Student: A phenylalanine sits among the helical side chains of this site on the relaxosome protein NikA, from Gammaproteobacteria. What suits such a surface?

The target sequence is MTKENRSIPVSFRLTEREFAPYKLIMDEANISRTEFFRAIFLSKQYTFTKNQKNEVGKILFAFNKTSNNINQIAKRLNTDNKKGIISQRSYNLAINELISIQSQLQRLIEKC

The starting minibinder is PSKEEVIEMLDELAEMFKDALEMVADPNTTLEDILKEMEEVEKATKEVIDAVKEALEEEAKEEAQ

In silico complex, binder last:
Amino acid sequence: MTKENRSIPVSFRLTEREFAPYKLIMDEANISRTEFFRAIFLSKQYTFTKNQKNEVGKILFAFNKTSNNINQIAKRLNTDNKKGIISQRSYNLAINELISIQSQLQRLIEKC
Amino acid sequence: PSKEEVIEMLDELAEMFKDALEMVADPNTTLEDILKEMEEVEKATKEVIDAVKEALEEEAKEEAQ
């Protein structure tokens, strides 16, 4: 062989929801999922100290979950507003969810 | 802020988180870029919280009237 063989198999599975954000990037770049995720795994931009590898995964999960939660908050308020029933309860529920999100972001920032 | 402004701010915040997710997934993005984006998204989240609190206060005044 003129180069090192890729002899070690790596496999994992994602839900459709976990995969959807990356599908758009892969389609635009016309790149296979194997090459896409291999590029992420082999990125020299990430230096690993204790738990750094785990921290990138936590960041990706947190951002995906948070984006979905914020979309749900906006949809609920928009629905209530169009029906003319937006209330103090509507705002309090939104505030509580946003504060939880902010706290999670602050913890992630401090770990980095 | 009006009810409509709050909803628009939430839509913009969700888009910021979606853009940040795409940035973190890009293999060319540095850890320094990720940290900077996380700080910006956290700041935007705080601004939206403050805006929703103001809308809550305005709603409470209308109900007490």

Tutor: That residue is the target's F63, part of a long, largely nonpolar surface against which the 65-residue binder lays two helices. Every structure and outcome here is computed, with nothing measured. Each design makes swaps in the binder and is compared with the best so far, the baseline.

Student: Take T30L with M38Y. T30, in the loop, has no lasting target contact, while M38, in helix 2, touches target I59, F63, L108 and I109. What happens to binding?

Tutor: Predicted binding becomes weaker. No reliable bound arrangement emerges, so contacts cannot explain it. A rigid tyrosine may fit poorly where methionine can bend, but the loop swap could also be responsible.

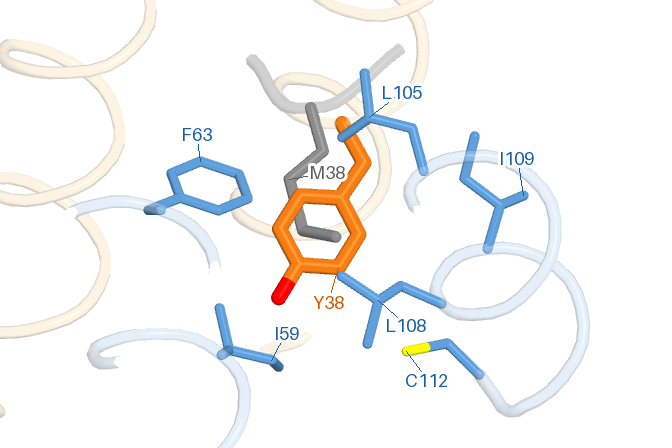
M38Y beside target I59, F63, L105, L108, I109 and C112, with the old side chain gray, the new one orange and the target's residues blue. Each close-up shows one of several predicted models, with close polar atoms joined by dashes; some don't hold up in repeat predictions, and the text doesn't count them.

Student: I49, in helix 2, rests against target L98, I99 and Q102. Does I49Y leave binding intact?

Tutor: No, it is predicted to impair binding, and the binder's placement becomes uncertain. The ring is probably too bulky for a patch that accommodates isoleucine.

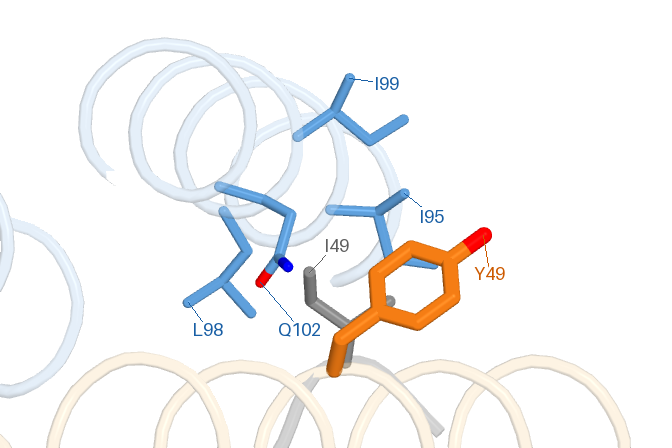
I49Y beside target I95, L98, I99 and Q102.

Student: A14, in helix 1, touches target I70. How would you classify A14L?

Tutor: As affinity-reducing in the prediction. The new contacts are unresolved, but alanine may allow a close approach between helices that leucine obstructs.

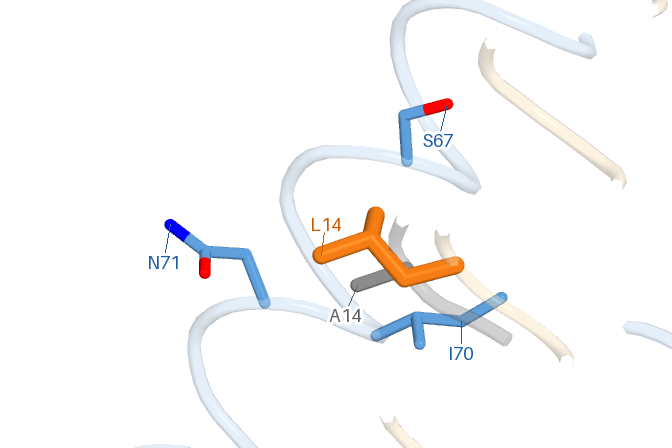
A14L near target S67, I70 and N71.

Student: K3, early in helix 1, lies against target N81 and I86. What consequence does K3A have?

Tutor: Predicted binding becomes much stronger, and this is the new baseline. A3 keeps target I86 and leaves N81. Binder E59 shifts from target S87 and Q88 to I85, and binder L56 loses target N92. Perhaps a long, charged side chain is costly to confine here, whereas a methyl group fits easily.

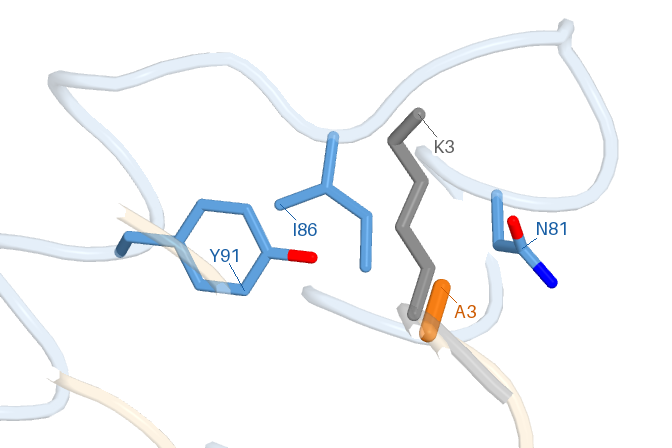
K3A with target N81, I86 and Y91.

Student: L31, in helix 2, only grazes target Q52 and V56. Does binding survive L31D?

Tutor: It is predicted to suffer badly, and the binder has no dependable placement. Such faint contacts hardly explain that. Aspartate might unsettle the helix or put charge in nonpolar surroundings.

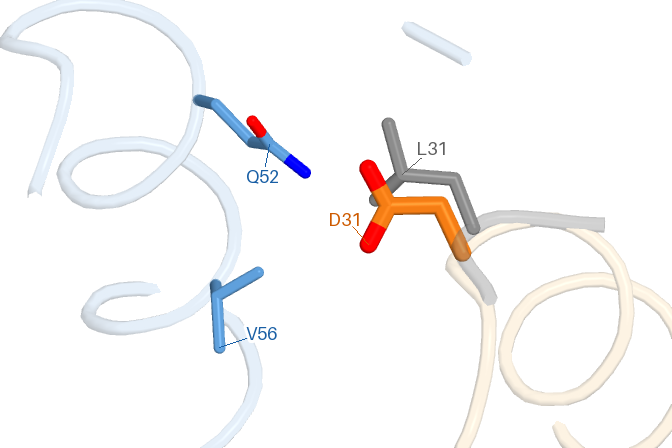
L31D near target Q52 and V56, with the variant overlaid on the baseline's pose.

Student: In helix 2, E39 touches target I109, and I49 still meets target L98, I99 and Q102. Which class fits E39D with I49H?

Tutor: Strongly affinity-reducing, as computed, with no trustworthy complex to inspect. Histidine's polar ring may suit the aliphatic patch poorly, and aspartate favors helices less than glutamate does. Either could contribute.

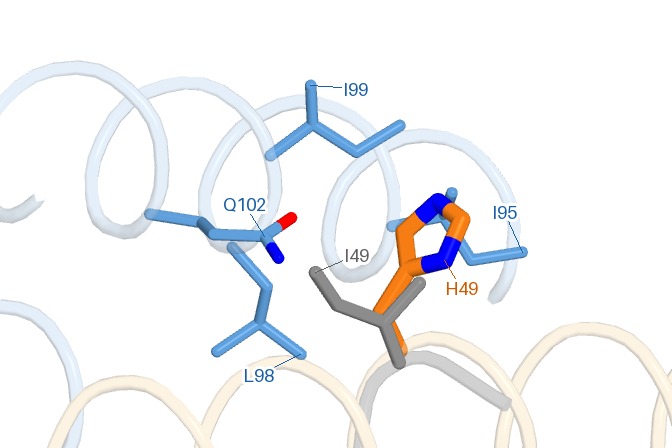
I49H beside target I95, L98, I99 and Q102, with the variant overlaid on the baseline's pose.

Student: E42, in helix 2, hydrogen-bonds to target Q102 and Q106 and touches L105 and I109. Farther along, binder E59 touches target I85. What do E42A and E59Q do together?

Tutor: Predicted binding is about unchanged, so the baseline stays. A42 retains only target L105. Q59 keeps target I85 and hydrogen-bonds to the I86 backbone, while binder E63 loses its bond to target Q88. Either the lost bonds matter little or gains offset losses.

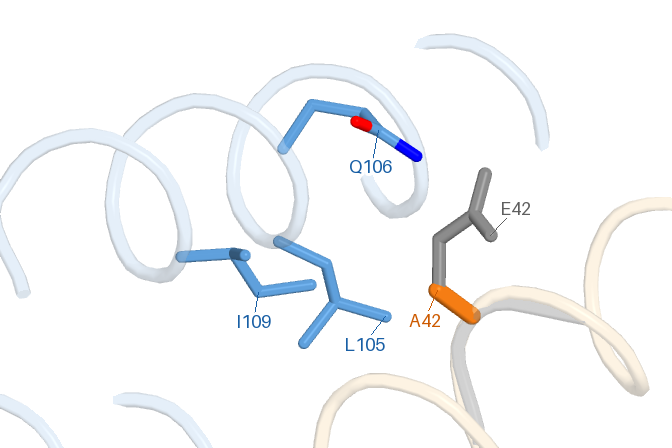
E42A near target L105, Q106 and I109, with the old binder overlaid on the new pose.

Student: I7, in helix 1, touches target L77, N78 and N81. Does I7A leave binding intact when paired with I49Y, at the target's L98 patch?

Tutor: No, modelled binding is greatly impaired, and no clear arrangement emerges. I49Y is already unfavorable alone. Trimming I7 may remove useful packing too, but its share is unknown.

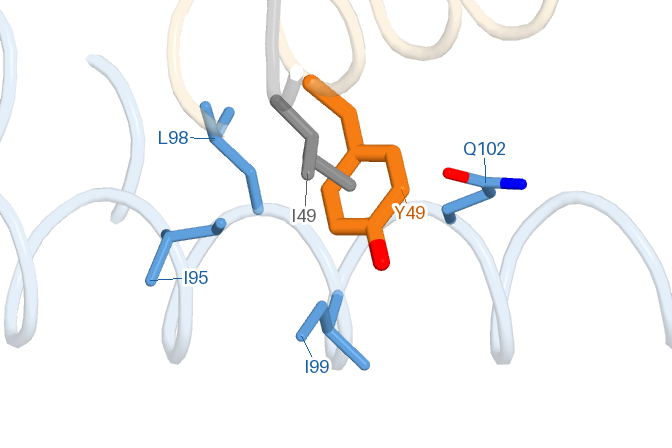
I49Y with target I95, L98, I99 and Q102.

Student: A3 touches target I86, and E63, at the end of helix 2, hydrogen-bonds to target Q88. How do you classify A3L with E63T?

Tutor: As strongly affinity-reducing in the prediction. L3 reaches target N81, I86 and Y91, but binder E4 and I7 lose target N81, and binder L10 loses target L77. T63 has no stable contact. Leucine may displace its neighbors, consistent with position 3 preferring something small, though E63T shares the suspicion.

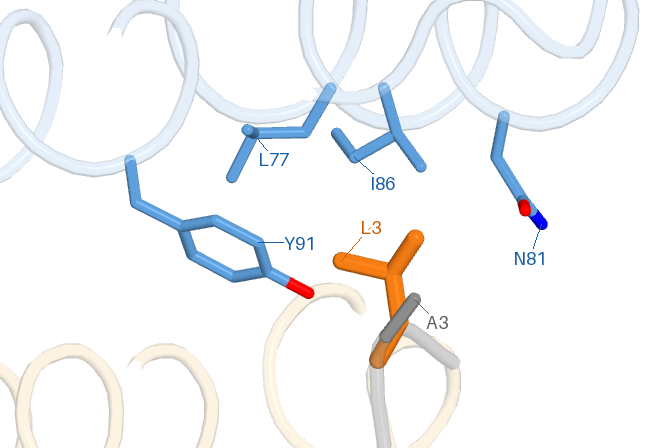
A3L among target L77, N81, I86 and Y91.

Student: D11, in helix 1, brushes target A74, and binder E59 rests on target I85. What follows from D11E with E59V?

Tutor: Predicted binding becomes stronger, and both swaps join K3A in the baseline. E11 still only brushes target A74, V59 settles against target Q88 and Y91, and binder L10 loses target L77. Valine may offer the aromatic ring a better partner, or glutamate may stabilize helix 1.

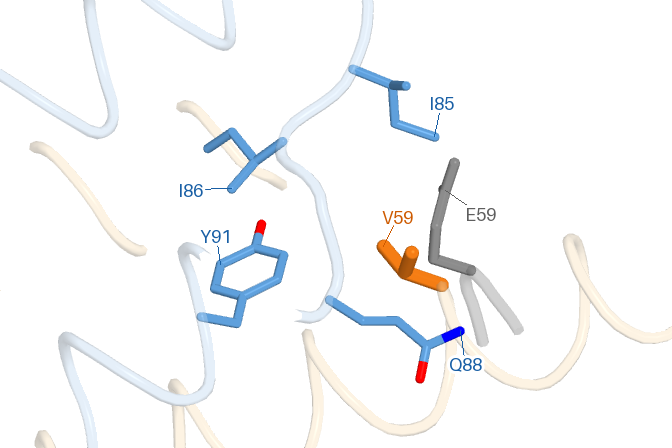
E59V beside target I85, I86, Q88 and Y91.

Student: In helix 1, F17 touches target F63, T66, S67, I70, I101 and L105, and L21 touches target L60, F63 and N64. Do F17Y and L21A preserve binding?

Tutor: Yes, and they are predicted to improve it, so both enter the baseline. Y17 keeps those partners except I101, and A21 keeps only F63. Binder A14 gains target S67, binder V6 gains target Y91, and binder A3 trades target I86 for N81. A smaller residue near the aromatic ring may let the helix settle differently, but neither swap can take sole credit.

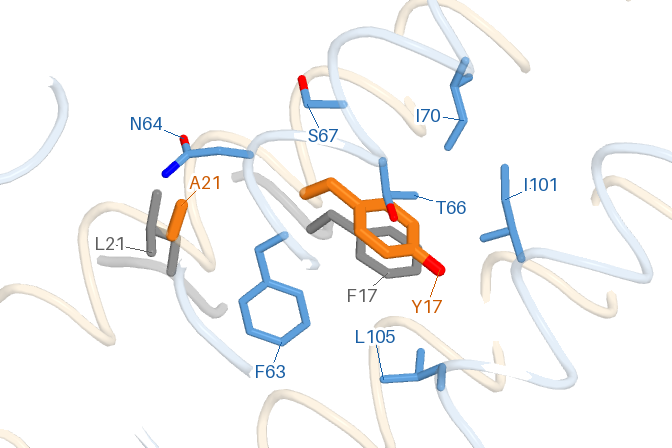
F17Y and L21A with target F63, N64, T66, S67, I70, I101 and L105.

Student: M38 now touches target I59, F63, L105, I109 and C112. L56, also in helix 2, touches target Q88, Y91, N92 and I95. Where does M38L with L56A fall?

Tutor: It is predicted to be affinity-reducing. L38 gains target L108 but loses I59 and C112, and A56 retains only target Y91. Binder A21 and V24 also leave target F63. Branched leucine may disturb the packing around that ring, while alanine covers less surface.

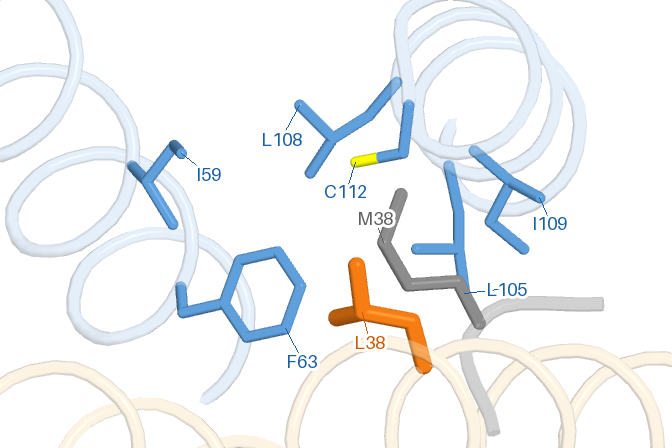
M38L among target I59, F63, L105, L108, I109 and C112.

Student: E39 now just skims target I109, and binder V59 touches target S87, Q88 and Y91. What effect do E39V and V59Q have?

Tutor: Essentially none on predicted binding, so neither is kept. V39 sits against target I109, while Q59 touches target I85 and hydrogen-bonds to the I86 backbone. Position 59 seems to have alternative ways of engaging, unless V39 masks a loss.

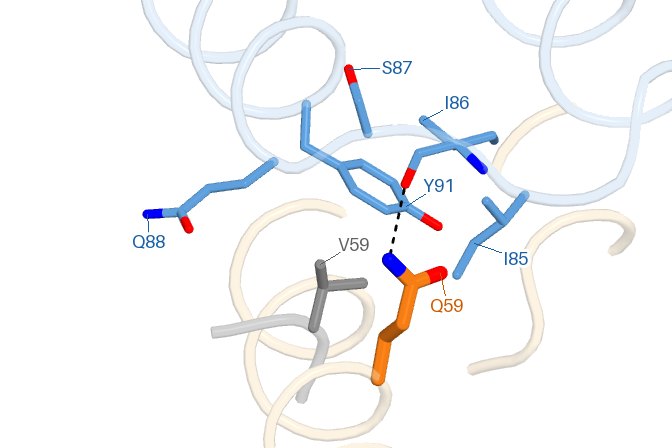
V59Q beside target I85, I86, S87, Q88 and Y91.

Student: Return to I49, against target L98, I99 and Q102. Does I49T leave binding intact?

Tutor: No, predicted binding drops sharply. T49 reaches only target L98. Among other shifts, binder A14 loses target S67 and binder Y17 loses target L105. Threonine branches like isoleucine but is smaller and polar, so it probably leaves this nonpolar patch poorly filled.

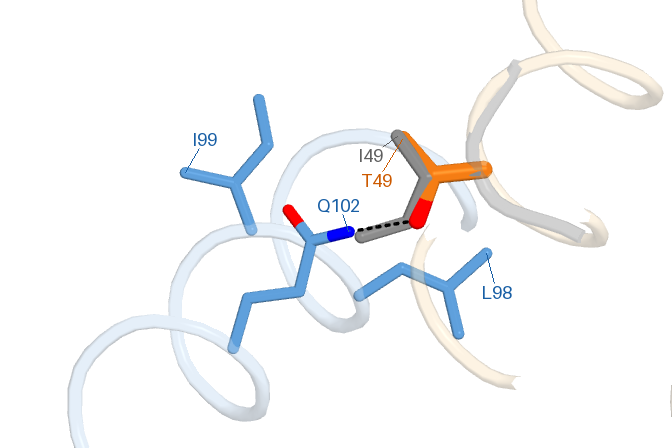
I49T facing target L98, I99 and Q102.

Student: In helix 1, E4 hydrogen-bonds to target N81, and L13 touches target I70. Is E4D with L13M enhancing, reducing or neutral?

Tutor: Neutral for predicted affinity, and the baseline holds. D4 keeps the bond and M13 the contact, although binder V6, Y17 and E42 each lose an interaction. Both swaps largely conserve the chemistry, which may explain the tolerance.

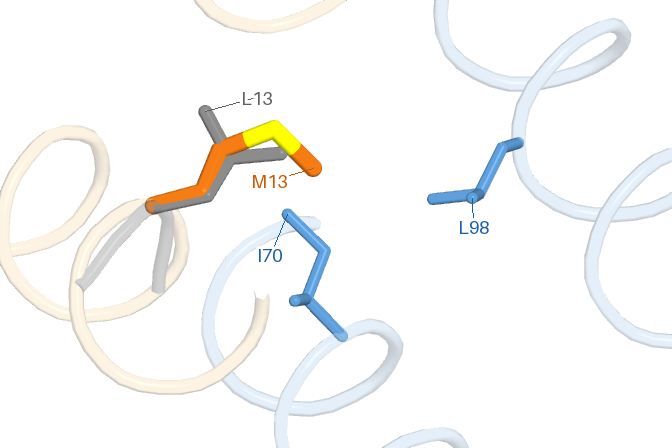
L13M near target I70 and L98.

Student: What about reversing charges in helix 1 with E4R and K18E? E4 has that bond to target N81, and K18 grazes target S67.

Tutor: Computed binding hardly changes, and the baseline stays. R4 only brushes target N81, and E18 remains at the fringe of target S67. Binder I7 picks up target N81 amid other rearrangements. The hydrogen bond from position 4 appears dispensable here.

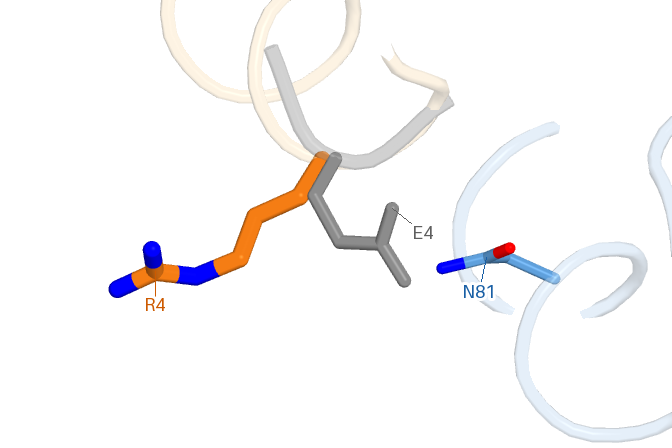
E4R beside target N81.

Student: L31 now rests on target Q52, and binder L56 on target Q88, Y91, N92 and I95. Does binding withstand L31I with L56A?

Tutor: Yes, it is essentially untouched in the prediction, and neither swap carries forward. I31 grazes target V56, and A56 again keeps only target Y91. That points toward M38L as the trouble in the earlier pairing, though L56A never appears alone.

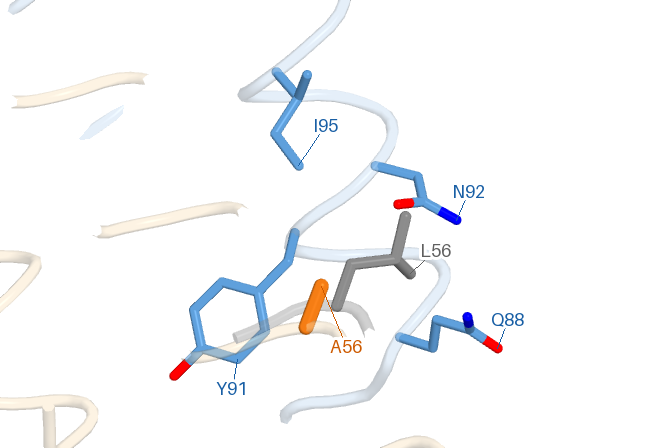
L56A with target Q88, Y91, N92 and I95.

Student: K18 lightly touches target S67, and I34, in helix 2, meets target V56 and I59. How would you class K18Y with I34R?

Tutor: As neutral for predicted affinity, leaving the baseline in place. Y18 skims target N64 and S67, R34 only grazes target V56, and binder L35 gains target C112. Both swapped positions may be peripheral enough for large side chains to turn toward water.

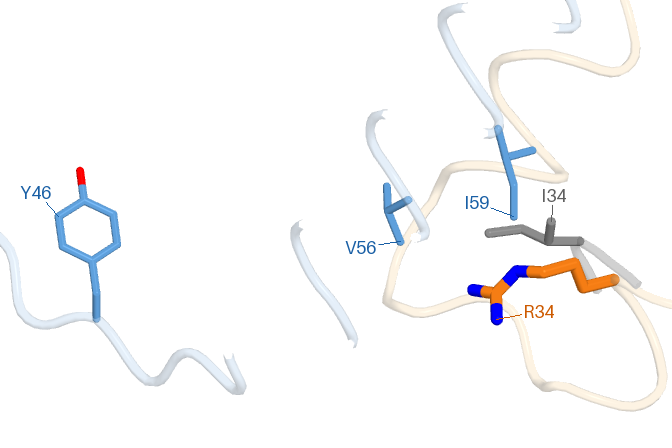
I34R near target Y46, V56 and I59.

Student: Which design comes out best overall?

Tutor: The one carrying K3A, D11E, F17Y, L21A and E59V. It is predicted to bind far better than the start, with a confidently modelled interface.

Its sequence is PSAEEVIEMLEELAEMYKDAAEMVADPNTTLEDILKEMEEVEKATKEVIDAVKEALEEVAKEEAQ

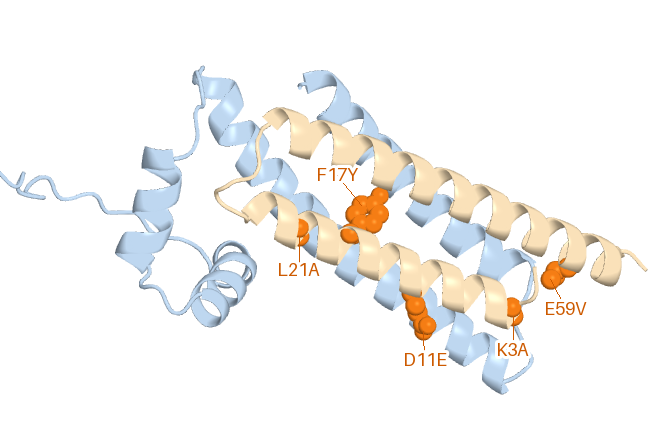
The whole final complex, with the target pale blue, the binder pale orange and the side chains that differ from the start as orange spheres.

Student: What does this target want from a binder, then?

Tutor: The predictions favor closely fitted nonpolar packing along both helices. The clearest case is binder I49 against target L98, I99 and Q102, where both tyrosine and threonine do worse. Alanine is favored over lysine at binder position 3 and over leucine at 14. Around target F63, the best design combines aromatic Y17, small A21 and flexible M38, while its I7 covers target L77 and its V59 meets target Y91, though the evidence for these comes from paired swaps.

The predictions argue against bulk at binder positions 3 and 14, rings or polar groups at 49, and aspartate at 31. They are more forgiving at 4, 18 and 34, and losing the hydrogen bonds from E4 or E42 costs little in those pairings, which suggests that side-chain size and fit deserve attention first.